A binder for this bacterial alpha/beta hydrolase has to satisfy two kinds of chemistry at one site: a strand that offers backbone hydrogen bonds, and a helical surface where leucines lie among charged arginines. The starting design, a 63-residue minibinder, meets them with a strand and a helix of its own. All structures and binding effects described here are inferred by computation, not observed.

Target: MAGEPRLETTVHVAGGSFGGDGPDSLRNPALYIGGDEDFATANMERDYTNTDVPVWFNVLDDTDHIYATRNGRHLITAWLRWHLADEEFRRTEDFLSPDCTFCGLGEVRHKNW

Starting design: MHTTEEKIQAIDLLLEELEEKGLYGPLDIHVYDDDSIDADLSESESKKNEKAKRILKDILKSL

Predicted starting complex, target first:
Amino acid sequence: MAGEPRLETTVHVAGGSFGGDGPDSLRNPALYIGGDEDFATANMERDYTNTDVPVWFNVLDDTDHIYATRNGRHLITAWLRWHLADEEFRRTEDFLSPDCTFCGLGEVRHKNW
Amino acid sequence: MHTTEEKIQAIDLLLEELEEKGLYGPLDIHVYDDDSIDADLSESESKKNEKAKRILKDILKSL
Repeated sequence: MAGEPRLETTVHVAGGSFGGDGPDSLRNPALYIGGDEDFATANMERDYTNTDVPVWFNVLDDTDHIYATRNGRHLITAWLRWHLADEEFRRTEDFLSPDCTFCGLGEVRHKNW
Repeated sequence: MHTTEEKIQAIDLLLEELEEKGLYGPLDIHVYDDDSIDADLSESESKKNEKAKRILKDILKSL
């Protein structure tokens, strides 16, 4: 609790770590948003495989490298309301249930919850 | 210094401004347990830019 600031959560859009060090700093839940038409999504899949924290990853339908941030805007905001604003109903309704709000945006995977 | 609502609003405004300016690429948002937030936009493995970080800083100053 005391000491240096620690990451509470992270959001990663349109690419994974370039240096291979992205998962090294993760201690808390992470959100990944990629595009199904973005070749950078492969880096995100690698980082997803290598992380051991709770993680949620959506590869958005019909989304390229340029539009991933726009197409994921509301997903990012809902994530922050869950983790920063303590809107805990979003855990199930927006993210982790089989028919979650954001499940229809693309292919979802998650682990370590 | 900022409320949780202001931090969420700042990120939403950042995302809107990135779209308006045509700034894209890998985006990383870091939220720390001391309530600070940071954003990084990357161009390549060996080259990063400060545009998202600067935009977020300016937004937070305006709130």

Changes are always in the binder, and each candidate is built from and compared with the best so far, called the working design.

## Candidate 1

p.Tyr32Ile replaces a strand tyrosine lying against target Pro5, Arg6 and Leu7. The candidate ranks lower. Isoleucine only grazes target Arg6, Leu7 and Glu8, suggesting that the broad ring covers this stretch better.

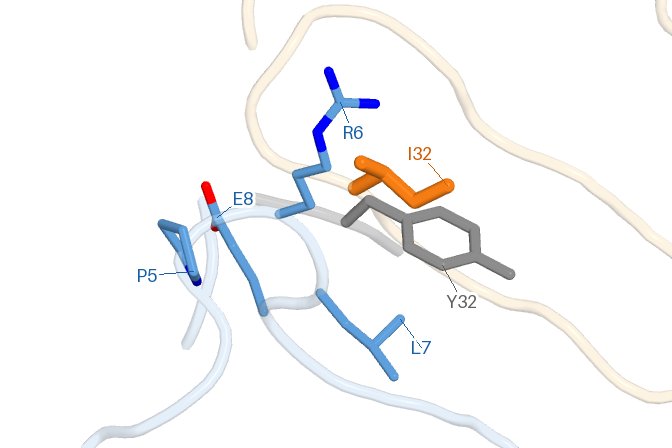
p.Tyr32Ile beside target Pro5, Arg6, Leu7 and Glu8, with the old side chain gray, the new one orange and the target blue. These views use one predicted model apiece and draw its polar contacts as dashes; only those that persist from model to model count as bonds in the text.

## Candidate 2

p.Ile8Phe and p.Leu15His alter helix residues touching target Leu80 and Arg81, and Arg73 and Ile76, respectively. p.Asp28Tyr replaces a hydrogen-bond partner of target His12. The set is predicted to be tolerated, but is not retained. Phe8 adds target Ala85, His15 loses Ile76, and Tyr28 rests against His12 and Gly15. Gains and losses may cancel.

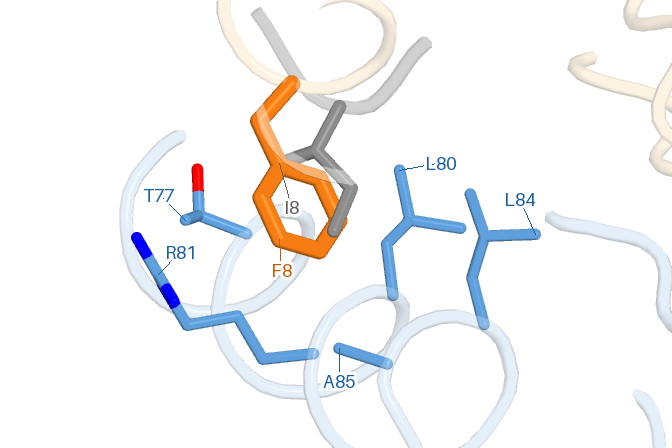
p.Ile8Phe with target Leu80, Arg81 and Ala85.

## Candidate 3

p.Glu5Asp shortens a helix residue that forms a salt bridge with target Arg81 but also approaches the like-charged Glu87. The change is predicted to improve binding and enters the working design. Aspartate keeps the bridge without nearing Glu87, probably easing repulsion. Binder Asp12 and Leu15 also gain contacts with target Thr77 and Thr69, respectively.

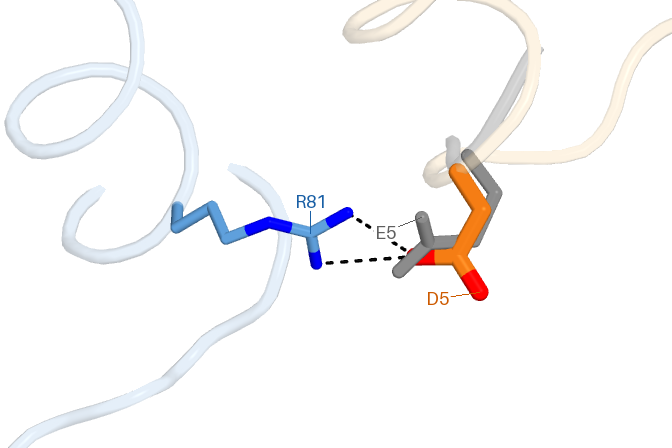
p.Glu5Asp with target Arg81.

## Candidate 4

p.Thr4Ala trims a helix residue resting on target Leu84 and Ala85. The ranking is essentially unchanged, and the working design stands. Alanine touches both, so a methyl group appears sufficient.

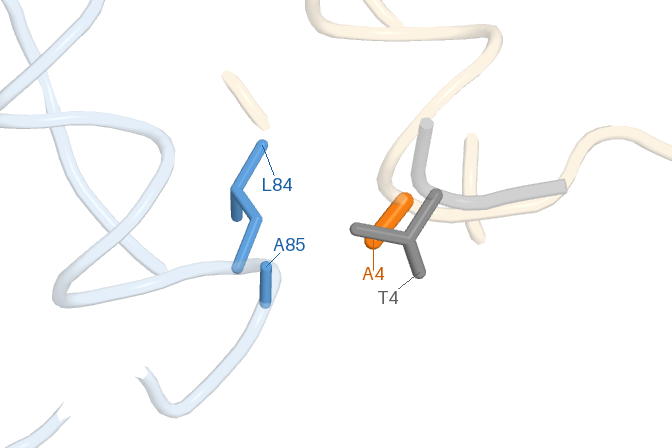
p.Thr4Ala with target Leu84 and Ala85.

## Candidate 5

p.Asp5Met replaces the partner of target Arg81, and p.Leu15Asp puts a charge where leucine meets target Thr69, Arg73 and Ile76. p.Pro26His alters a loop residue against target Ala14, Gly15 and His65. The predicted loss is large. The binder shifts, Met5 finds no stable partner and His26 loses His65. Asp15 bonds with target Arg73 and His74, which apparently cannot offset the lost contacts, though no single change can be blamed.

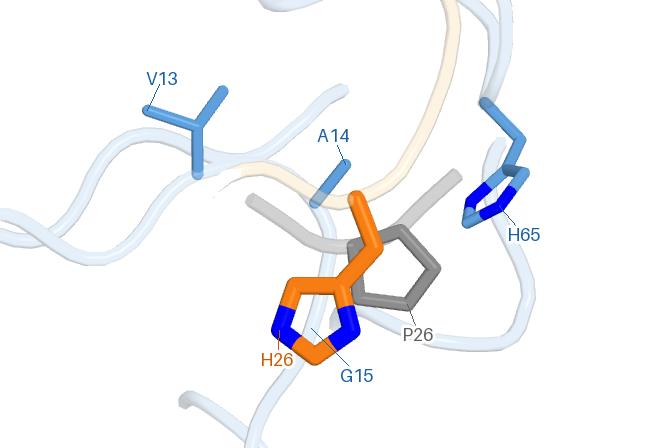
p.Pro26His with target Ala14, Gly15 and His65.

## Candidate 6

p.Asp34Asn neutralizes a loop residue that has no persistent target contact in the working design. It is inferior by the score. Asn34 touches target Pro5, while binder Asp12 and Ile29 lose contact with target Thr77 and Val11. The contacts offer no clear explanation.

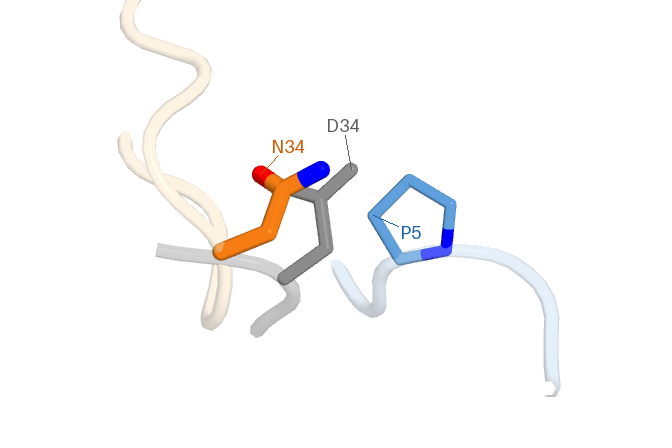
p.Asp34Asn with target Pro5.

## Candidate 7

p.Ile8Met, p.Leu15Ser and p.Glu19Asp alter the helix where it meets the target's Leu80 and Arg81; Thr69, Arg73 and Ile76; and Arg70, respectively. Together they are predicted to be highly damaging. The binder moves, with Met8 leaving Leu80 and Ser15 touching only target Thr77. Although Asp19 bridges Arg70 and Arg73, the loss of nonpolar packing probably weighs more.

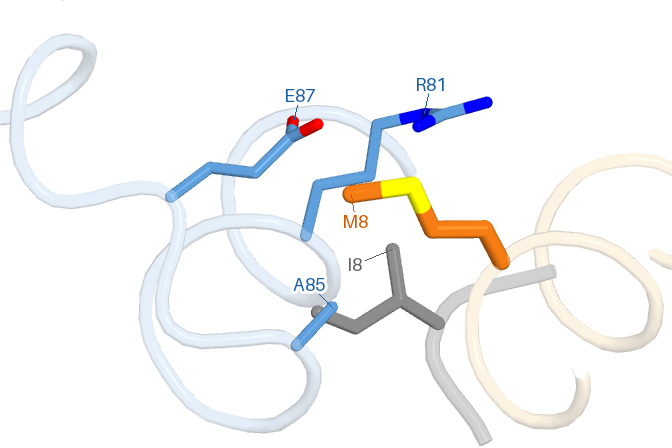
p.Ile8Met with target Arg81, Ala85 and Glu87, the old binder overlaid on the new pose.

## Candidate 8

p.Tyr24Ile swaps a loop residue that leans on target Ile66. The change is predicted to impair binding. Isoleucine still touches Ile66, while binder Leu15 loses target Thr69. A flat ring may fit here better than a branched chain.

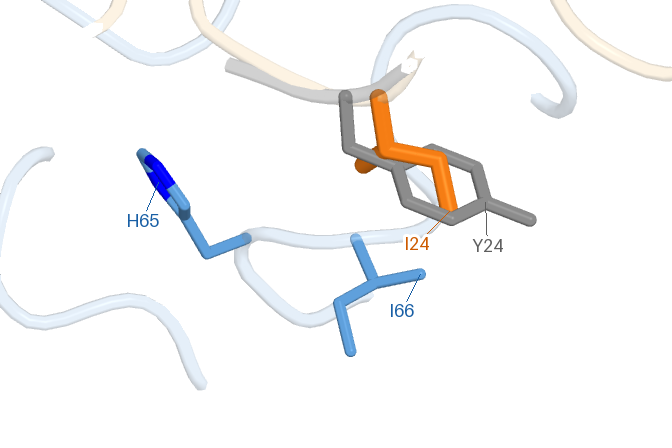
p.Tyr24Ile with target His65 and Ile66.

## Candidate 9

p.Ile8Lys introduces a positive charge where isoleucine sits against target Leu80 and Arg81. This candidate ranks far lower. Lysine pairs with target Glu87 but leaves Leu80 and lies near the like-charged Arg81. The binder shifts, and its Asp5 and Asp12 lose their salt bridges. Both repulsion and lost hydrophobic contact plausibly contribute.

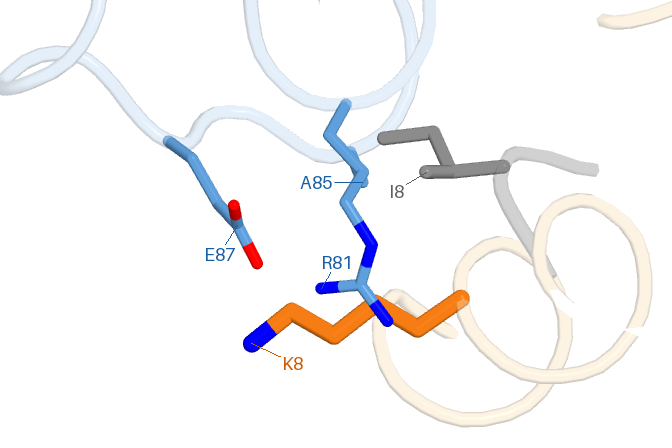
p.Ile8Lys with target Arg81, Ala85 and Glu87, the old binder overlaid on the new pose.

## Candidate 10

p.Leu27Glu alters a strand residue whose backbone hydrogen-bonds to target Val13. A large predicted loss follows. That bond survives, but binder Pro26 loses target Ala14, Gly15 and His65. A charge beside nonpolar Val13 may be costly and unsettle the adjoining binder loop.

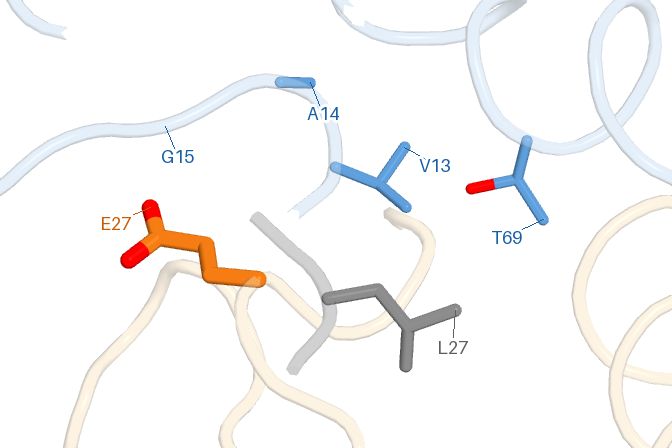
p.Leu27Glu with target Val13, Ala14, Gly15 and Thr69.

## Candidate 11

p.Ile11Val shortens a helix contact with target Leu80, p.Leu27His alters the backbone partner of target Val13, and p.Asp38Ala affects a second-strand residue without steady target contact. The combination ranks lower. Val11 keeps Leu80, His27 both bonds to and touches Val13, and Ala38 stays unengaged. Binder Pro26 again loses target Ala14, consistent with a preference for leucine at 27, though the cause is not isolated.

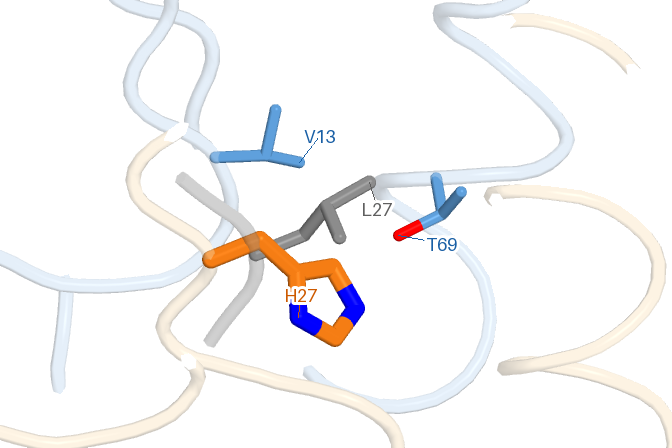
p.Leu27His with target Val13 and Thr69.

## Candidate 12

p.Thr4Ala and p.Ile11Val trim the residues on target Leu84 and Ala85, and on Leu80, respectively. p.Pro26Gln replaces the proline against target Ala14, Gly15 and His65. The trio is predicted to be advantageous and is carried forward. Both smaller residues keep their partners, while Gln26 gives up His65 and hydrogen-bonds to the backbone of target Gly16. That bond may help, since an amide suits exposed glycine backbone. Ala4 was neutral alone, but the effects of Val11 and Gln26 cannot be separated.

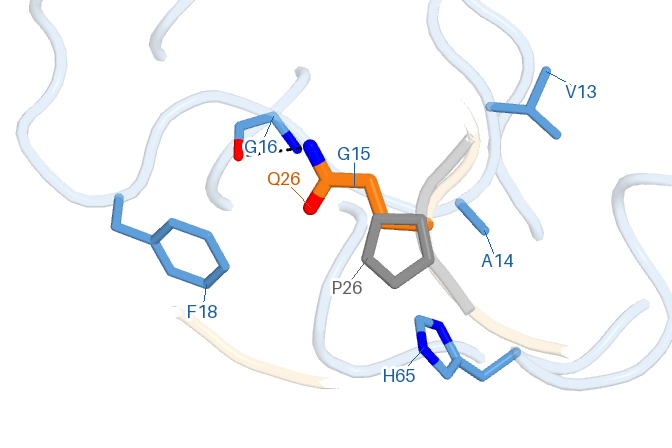
p.Pro26Gln with target Ala14, Gly15, Gly16 and His65.

## Candidate 13

p.Tyr24His replaces the ring on target Ile66, while p.Ser36Arg and p.Ala39Val alter loop and second-strand positions lacking stable target contacts. The result is superior by the score, and all three join the working design. His24 retains its packing and adds a hydrogen bond to the Ile66 backbone, a plausible but unisolated contribution. Arg36 just brushes target Pro5, and Val39 stays unengaged. Binder Gln26 now bonds to the backbone of target Gly15.

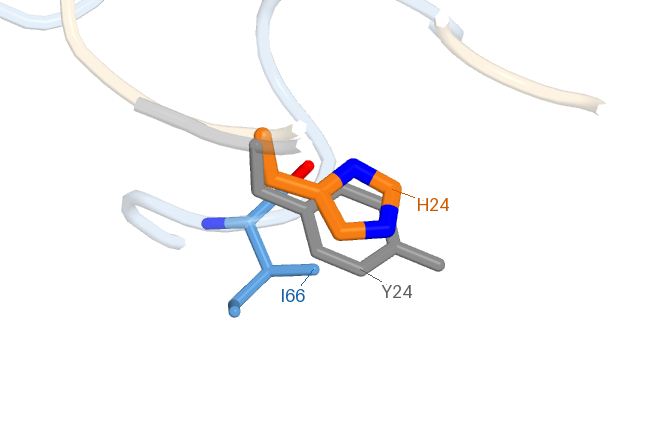
p.Tyr24His with target Ile66.

## Candidate 14

p.His24Tyr and p.Gln26Val replace the residues bonded to the target backbone at Ile66 and Gly15. p.Asp33Asn alters a loop residue that bonds to target Arg6 and touches Pro5 and Glu8. Binding is predicted to be severely impaired. Tyr24 and Val26 still pack but form neither hydrogen bond, while Asn33 keeps its Arg6 bonds and loses Pro5. The missing loop bonds are a likely cause, though Asn33 may share responsibility.

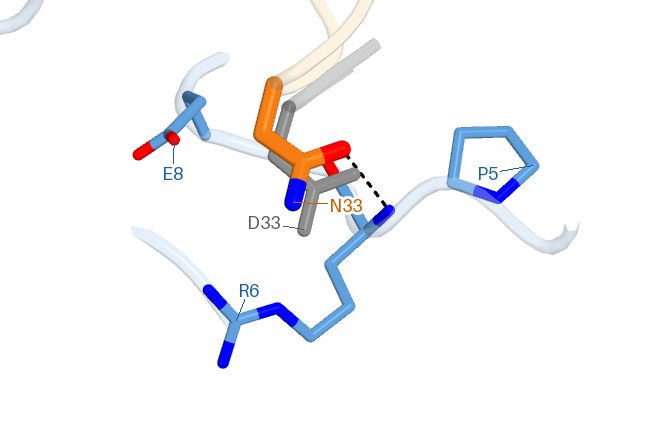
p.Asp33Asn with target Pro5, Arg6 and Glu8.

## Candidate 15

p.Asp5Asn neutralizes the partner of target Arg81. p.Ile29Lys and p.Val31Phe alter strand residues paired with target Val11, and with Glu8 and Thr9, respectively; Val31 also touches target Leu84. The candidate ranks much lower. Strand pairing persists, Asn5 only hydrogen-bonds to Arg81, and Phe31 spreads over target Thr9, Val11, Leu80 and Leu84. The lost salt bridge, a charge near Val11 or crowding by the ring could each contribute.

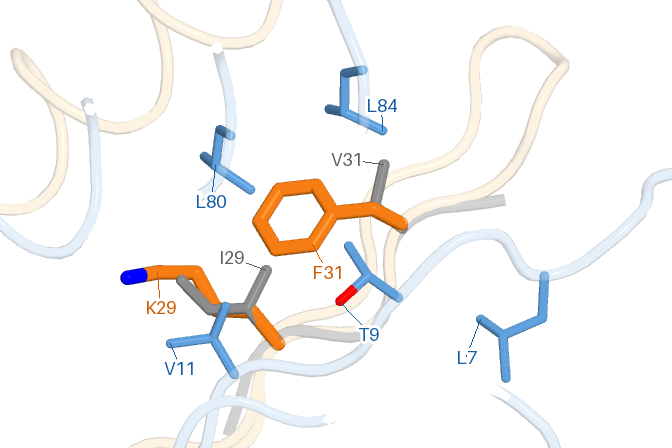
p.Val31Phe and p.Ile29Lys with target Thr9, Val11, Leu80 and Leu84.

## Candidate 16

p.Asp12Ser and p.Glu16Phe replace two helix contacts with target Arg73, the first a salt bridge. p.Ile29Met alters the backbone partner of target Val11. The set is predicted to be tolerated, leaving the working design as it is. Ser12 merely skims target Thr77 and Phe16 has no lasting contact, while Met29 adds packing against Val11. Either the Arg73 contacts matter little or methionine compensates.

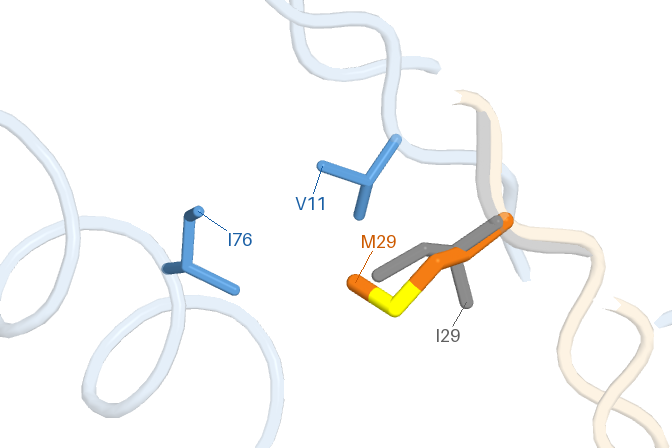
p.Ile29Met with target Val11 and Ile76.

## Candidate 17

p.Leu15Gln puts an amide where leucine meets target Arg73 and Ile76. The outcome is a predicted loss. Gln15 touches only target Thr69, and binder His24 loses its bond to target Ile66. Leucine probably suits Ile76 and the hydrocarbon part of Arg73 better.

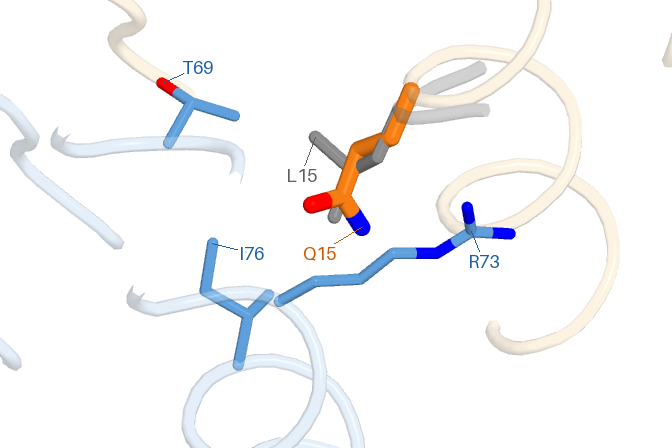
p.Leu15Gln with target Thr69, Arg73 and Ile76.

## The final design and the target's preferences

The best design overall is candidate 13, which ranks far higher than the start and has a confidently predicted interface. It carries p.Thr4Ala, p.Glu5Asp, p.Ile11Val, p.Tyr24His, p.Pro26Gln, p.Ser36Arg and p.Ala39Val.

Final design: MHTADEKIQAVDLLLEELEEKGLHGQLDIHVYDDDRIDVDLSESESKKNEKAKRILKDILKSL

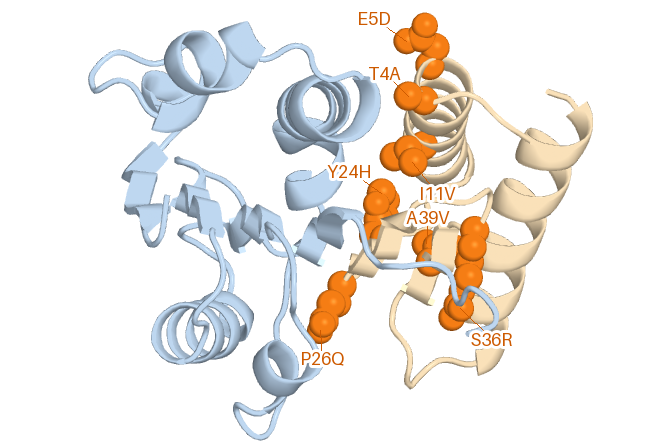
The final complex, with the target pale blue, the binder pale orange and side chains that differ from the start as orange spheres.

Along the binder helix, the predictions favor nonpolar residues at 8, 11 and 15 against target Leu80 and Ile76, and a short acid at 5 that reaches target Arg81 while avoiding Glu87. Alanine suffices at 4. Within combined changes, phenylalanine at 8, histidine at 15 and loss of the acids at 12 and 16 are tolerated.

Along the strand, they favor backbone pairing through binder positions 27, 29, 31 and 33, with leucine at 27, isoleucine or methionine at 29, valine at 31, tyrosine at 32 and aspartate retained at 34. In the preceding loop, His24 and Gln26 appear to suit the exposed target backbone, although neither is tested alone.

The predictions argue against lysine at 8, glutamate at 27, glutamine at 15 and isoleucine at 24 or 32. Above all, they disfavor giving up nonpolar helix packing for new salt bridges.